A nanobody against a DUF2251 protein

The site on this DUF2251 domain-containing protein from Bacteroidota poses a mixed chemical problem. Its strands and loops present hydrophobic side chains among charges, amides and backbone groups, so a binder has to cover greasy surface without leaving polar atoms stranded.

The target sequence is: MILDLEGTLTVGEDCAFKSMSPVSSFGVVFEDDTNTGYLYAIDNNPNLEMMILDAVHIYNVADVTDKQKPCSIKIAWTDDGQFASLLINNYCHAIFDFKNQLGYCRNAFPPPNGEWSDAGERIPLTDQLINELLS

The starting nanobody is: QVQLQESGGGLVQPGGSLRLSCTASESSLIPLAMGWYRQISGKERELVARIGIDGDYTDYSDSVKGRFTITRDNTKNTVYLQMNSLKRGDTAVYYCNALVLRGGGSYDIWGQGTQVTVSS

Predicted complex (target, then binder):
């Protein structure tokens, strides 16, 4: 695992964090728009008509307690660039699999609606699944 | 809301140069891609150049390749188009475009356009 991003997140403050793959044009962006937090899988190749591959829901700001307390935010990649993980306070909220074109988050929301929309229904991210994907 | 402000258009002689600039108004957002399109009178809007989020990847239409250069400064949320060796056929309204992320989706935003006129 390559830890590419370490930062501080205050939930509900407008922000964005990006991390680009070590080996490809793929990347991820986390964005809090003051209402919701989302992680996006992107392709930074501008020859493509659509740059958003997938988007997974992380939180609704209204549902988060202790918003004024800063969180750690981290984005890590496997060395081959297949997997990217989002960690908030060292808890894994999301994983993108760029090889198999799958996005995972804890509540399995929203249904795929970007370039990876043909990948089928989401399954919820669990600690068991994290171990299976990243082992 | 992100808004785009273009500048740098004008009147220039054939063989001349212009530099277009476009700034995104809300610096807390990261536009995915930025670029320039143009509309030649009587034609549909067409791609001129696009640049990826880090500036590592660019795409140019064949008609401008080798003459135009797109660059991006993320510290200023600004994209530039250096236009060299301008031809009368480059006369058009040039529009800045940005693809932005918000609320689980993406949205194209467009500038109001800046006129470039190549005439002697």

Numbering runs sequentially along each chain, with no antibody scheme. The structures are predictions, and every outcome is inferred from them without any measurement. Each variant is compared with the reference, the best design up to that point.

The first substitution is Asp59Ser in CDR2, where the aspartate rests against the target's Pro46 and Asn47. The variant outperforms the starting design in silico and becomes the reference. Serine keeps both contacts and adds a hydrogen bond to Asn47, suggesting that a small hydroxyl suits this loop better than a carboxylate.

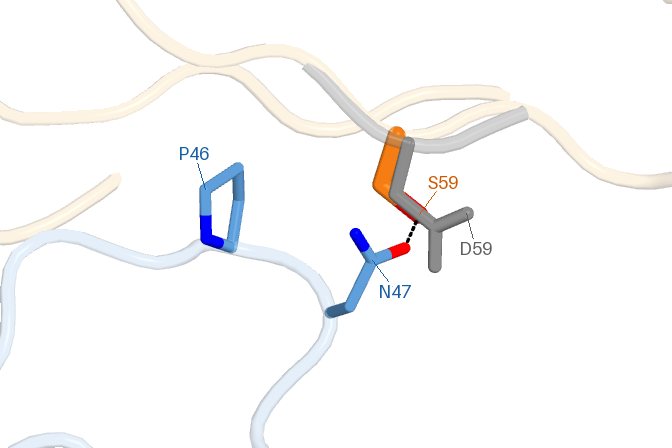
Asp59Ser beside target Pro46 and Asn47, with the old side chain gray, the new one orange and target residues blue. Only one of the repeated predictions is pictured each time, with dashes for its possible hydrogen bonds; only those that persist from model to model count as bonds in the text.

Asp54Thr + Arg102Lys alters salt bridges in CDR2 and CDR3: Asp54 pairs with target Lys18, while Arg102 pairs with Asp14 and touches Asp33. This variant is expected to be a much weaker binder. Thr54 finds Met20 and Asn44, but Lys102 only grazes the target, and the binder's Arg50 loses its bonds to the target backbone. The broken salt bridges are a plausible cause, though the substitutions cannot be judged separately.

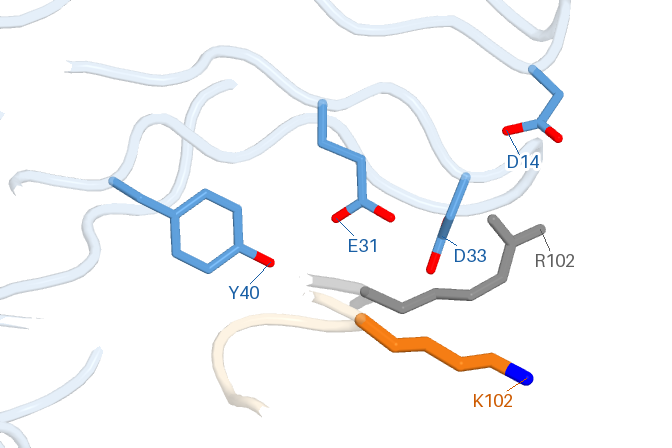
Arg102Lys with target Asp14, Glu31, Asp33 and Tyr40.

Ile53Leu changes a CDR2 side chain lying against target Lys18, Met20 and Asn44. It underperforms in silico. Leucine keeps the backbone bond to Asn44 but packs only against Lys18, and the binder's Ile30 loses contacts too. Isoleucine's branching near the backbone probably fits this surface better.

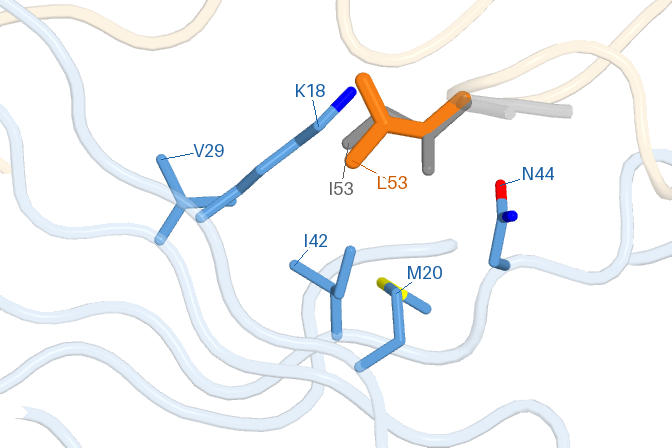
Ile53Leu among target Lys18, Met20, Val29, Ile42 and Asn44.

Leu101Met + Arg102Lys pairs the Arg102 substitution with one at its CDR3 neighbor, which covers target Val29, Tyr40 and Ile52. The pair is predicted to be tolerated, without gain, and the reference stands. Methionine covers the same patch, while lysine gives up Asp14 and bonds to Tyr40 through its backbone. In this setting the Asp14 salt bridge seems dispensable.

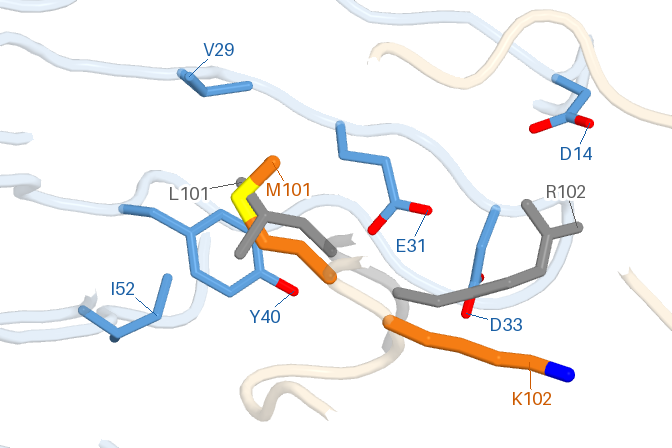
Leu101Met + Arg102Lys with target Asp14, Val29, Glu31, Asp33, Tyr40 and Ile52.

Leu101Ile puts another side chain over Val29, Tyr40 and Ile52. By the score it is about level with the reference, which is kept. Isoleucine touches the same residues, so this patch apparently accepts hydrophobic groups of several shapes.

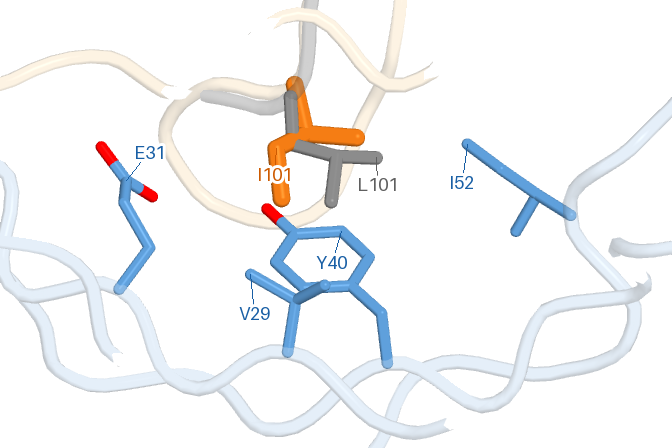
Leu101Ile against target Val29, Glu31, Tyr40 and Ile52.

In CDR1, Leu32Gln replaces a leucine seated on target Ile42 and Met51. The change is predicted to be damaging. Glutamine leaves both for Met50, probably because its polar amide is a poor partner for that hydrophobic pair.

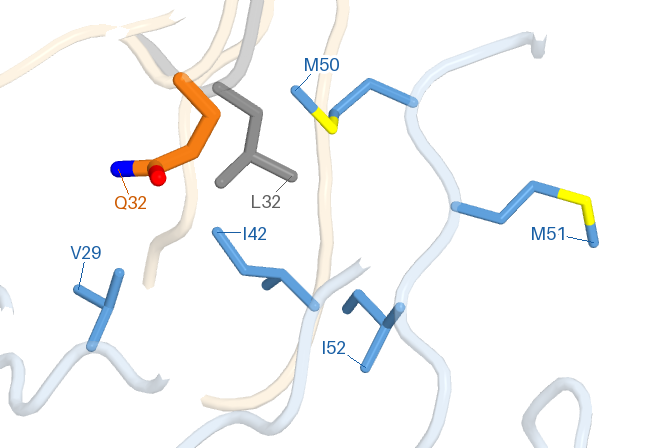
Leu32Gln near target Val29, Ile42, Met50, Met51 and Ile52.

Gly52Asn adds a side chain in CDR2, where glycine just brushes target Asn44 and Pro46. The variant is inferior by the score. Asparagine hydrogen bonds to Asn44, but the binder's Ile53 loses Met20 and its Tyr57 loses Ser25. The added bulk may unseat its neighbors.

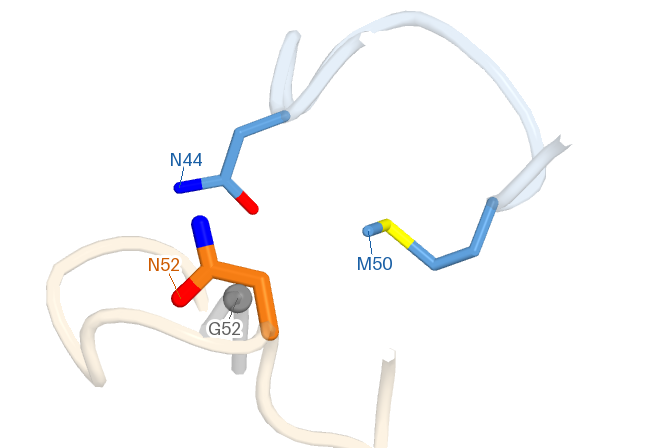
Gly52Asn with target Asn44 and Met50.

Ser106Gly removes a CDR3 side chain that leans on target Ile52. Predicted binding is essentially unchanged, and the reference stays. Glycine hardly reaches Ile52, so the serine contact probably contributes little.

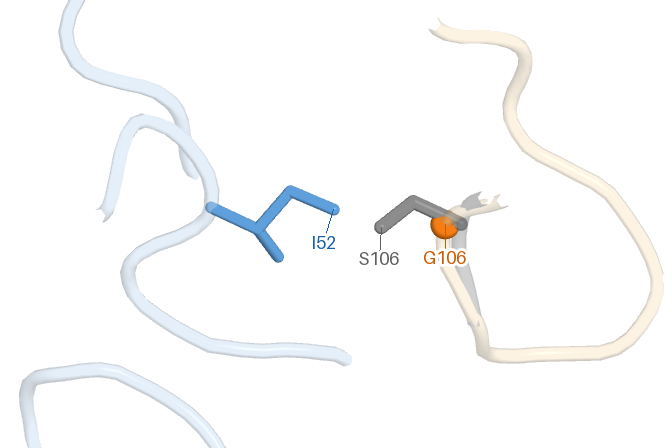
Ser106Gly next to target Ile52.

Gly104Trp enlarges a CDR3 residue whose backbone bonds to target Tyr40. This variant underperforms the reference in silico. Tryptophan keeps that bond and spreads over Tyr38, Ala55, Val56, His57 and Pro110, but the binder's Gly103 loses its bonds to Glu31 and Asp33. Fitting so large a ring may shift the loop at a cost the packing does not repay.

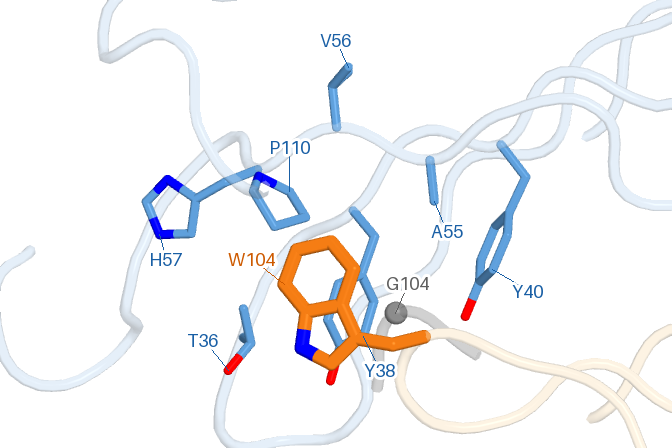
Gly104Trp with target Tyr38, Tyr40, Ala55, Val56, His57 and Pro110.

Gly104Val replaces the same Tyr40-bonded glycine with a short, branched residue. A far weaker binder is expected. Valine reaches only Tyr38, and both the Tyr40 bond and Gly103's bonds to Glu31 and Asp33 disappear. It seems to disturb the loop while offering little in return.

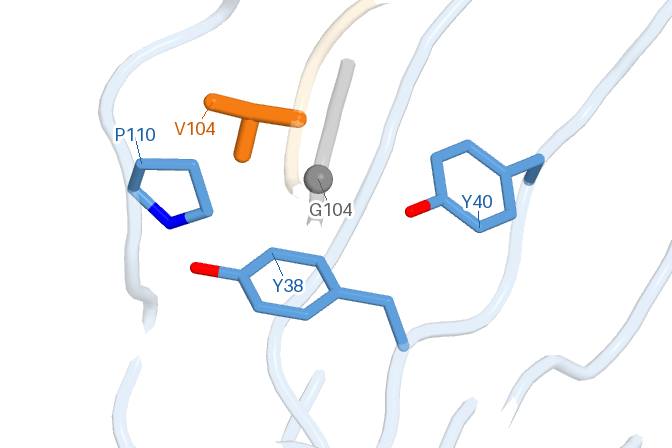
Gly104Val near target Tyr38, Tyr40 and Pro110.

Gly103Leu changes the adjacent glycine, whose backbone bonds to target Glu31, Asp33 and Tyr40. The substitution is predicted to be damaging. Only the Tyr40 bond survives and leucine gains no packing, so a side chain here probably hinders the backbone's close approach.

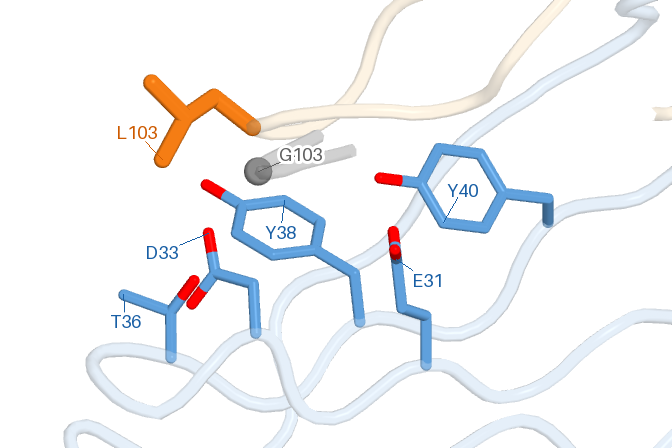
Gly103Leu with target Glu31, Asp33, Thr36, Tyr38 and Tyr40.

Gly52Ser + Ile53Leu alters both the glycine near target Asn44 and Pro46 and the isoleucine on Lys18, Met20 and Asn44. Together they are inferior by the score. Serine scarcely meets Asn44, and leucine retains only its backbone bond. Since Ile53Leu underperforms alone, the serine's share is unclear.

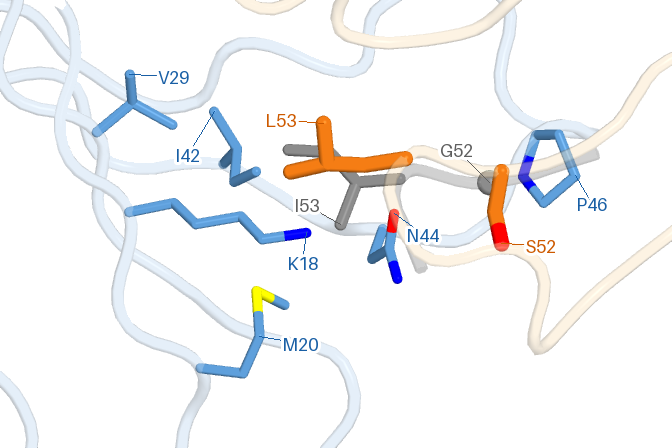
Gly52Ser + Ile53Leu with target Lys18, Met20, Asn44 and Pro46.

Gly52Ala adds just a methyl group to the glycine facing Asn44 and Pro46. It is expected to be a weaker binder. Alanine contacts both, yet the binder's Ile53 again loses Met20 and its Ile30 loses Lys18. There appears to be little room here for any side chain.

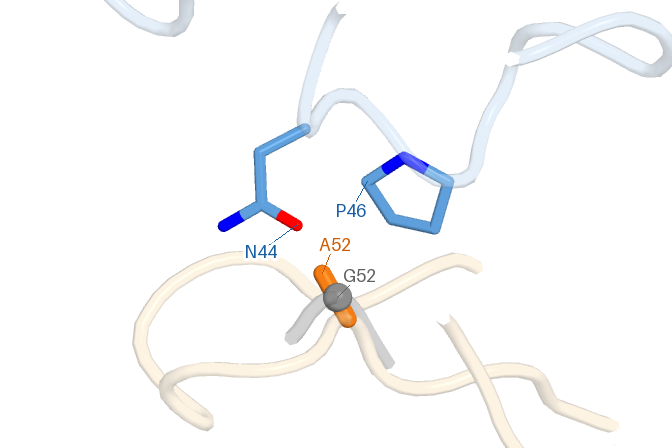
Gly52Ala beside target Asn44 and Pro46.

Gly103Trp places an indole at the glycine bonded to Glu31, Asp33 and Tyr40. In silico, it underperforms. A hydrogen bond to Asp33 is all that tryptophan offers in place of those backbone bonds, which again suggests that the position needs glycine's compactness.

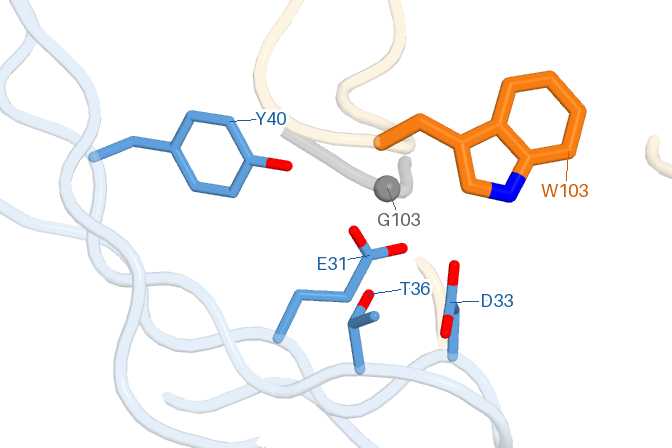
Gly103Trp with target Glu31, Asp33, Thr36 and Tyr40.

Leu99Glu puts a charge in CDR3, where leucine touches target Met51. This is predicted to be advantageous, and the variant becomes the reference. Glutamate lies along Met50 and Met51 and hydrogen bonds to the backbone of Met51 and Ile52. The binder's Ile53 gains Ile42 and Met51, although Gly103 lets go of Glu31. The carboxylate probably satisfies backbone amides in this otherwise greasy loop, which leucine cannot do.

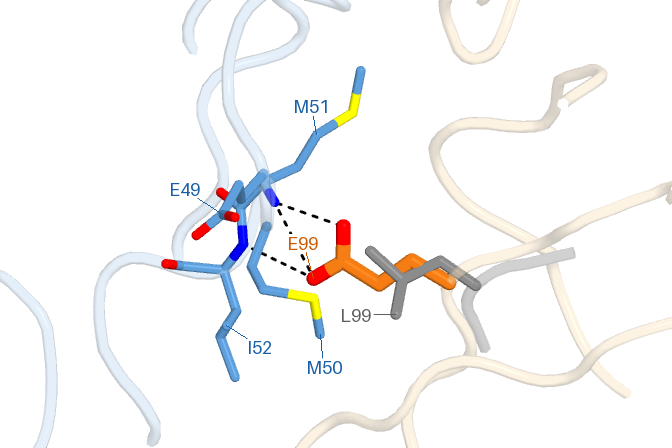
Leu99Glu along target Glu49, Met50, Met51 and Ile52.

Ser59Thr + Gly104Tyr changes the serine that meets target Pro46 and Asn47, together with the glycine bonded to Tyr40. The variant is superior by the score and is carried forward. Threonine keeps the Asn47 bond and adds packing there. Tyrosine gives up the Tyr40 bond but covers Tyr38, Ala55, Val56, His57, Phe109 and Pro110. Its smaller ring may fit more easily than tryptophan's, but Thr59 arrives with it and Glu99 is now present, so tyrosine alone cannot be credited.

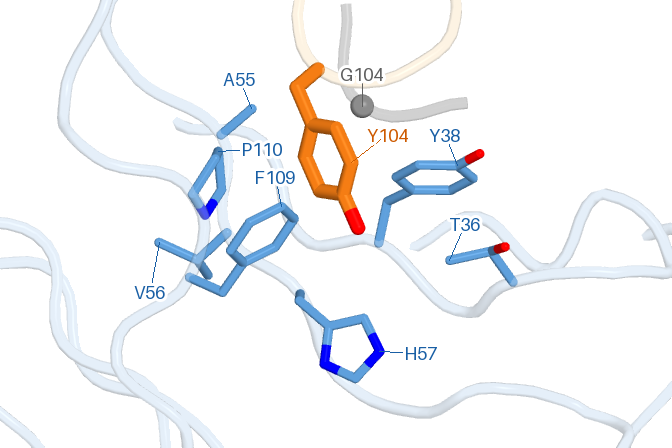
Gly104Tyr with target Tyr38, Ala55, Val56, His57, Phe109 and Pro110.

That variant is the best of the run. It carries Asp59Thr + Leu99Glu + Gly104Tyr relative to the start, which it far outperforms in silico, and its interface is predicted with confidence.

The final sequence is: QVQLQESGGGLVQPGGSLRLSCTASESSLIPLAMGWYRQISGKERELVARIGIDGDYTTYSDSVKGRFTITRDNTKNTVYLQMNSLKRGDTAVYYCNAEVLRGYGSYDIWGQGTQVTVSS

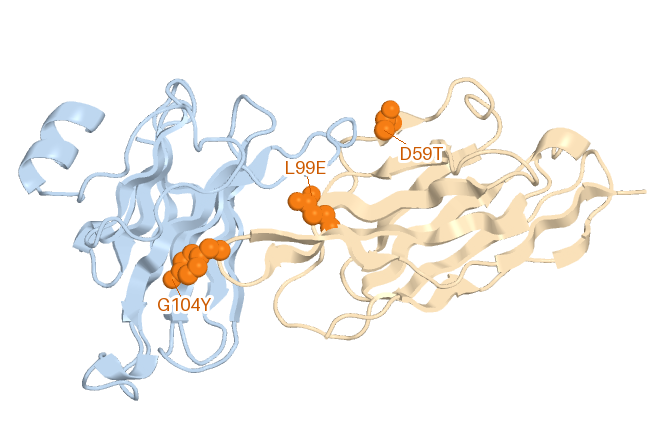
The whole final complex, with the target pale blue, the binder pale orange and side chains that differ from the start as orange spheres.

For this target, the predictions favor hydrophobic binder residues on the greasy patches: leucine at 32 on Ile42 and Met51, isoleucine at 53 beside Lys18 and Asn44, and leucine or a similar residue at 101 over Val29, Tyr40 and Ile52. They favor polar groups where a partner is available, namely glutamate at 99 for the backbone of Met51 and Ile52, a small hydroxyl residue at 59 for Asn47 and, less certainly, aspartate at 54 for Lys18. Tyrosine at 104 is favored in the company of Thr59 and Glu99, while positions 102 and 106 appear less demanding. They disfavor side chains at binder Gly52 and Gly103, glutamine at 32, leucine at 53, and valine or tryptophan at 104, even where these bring new contacts.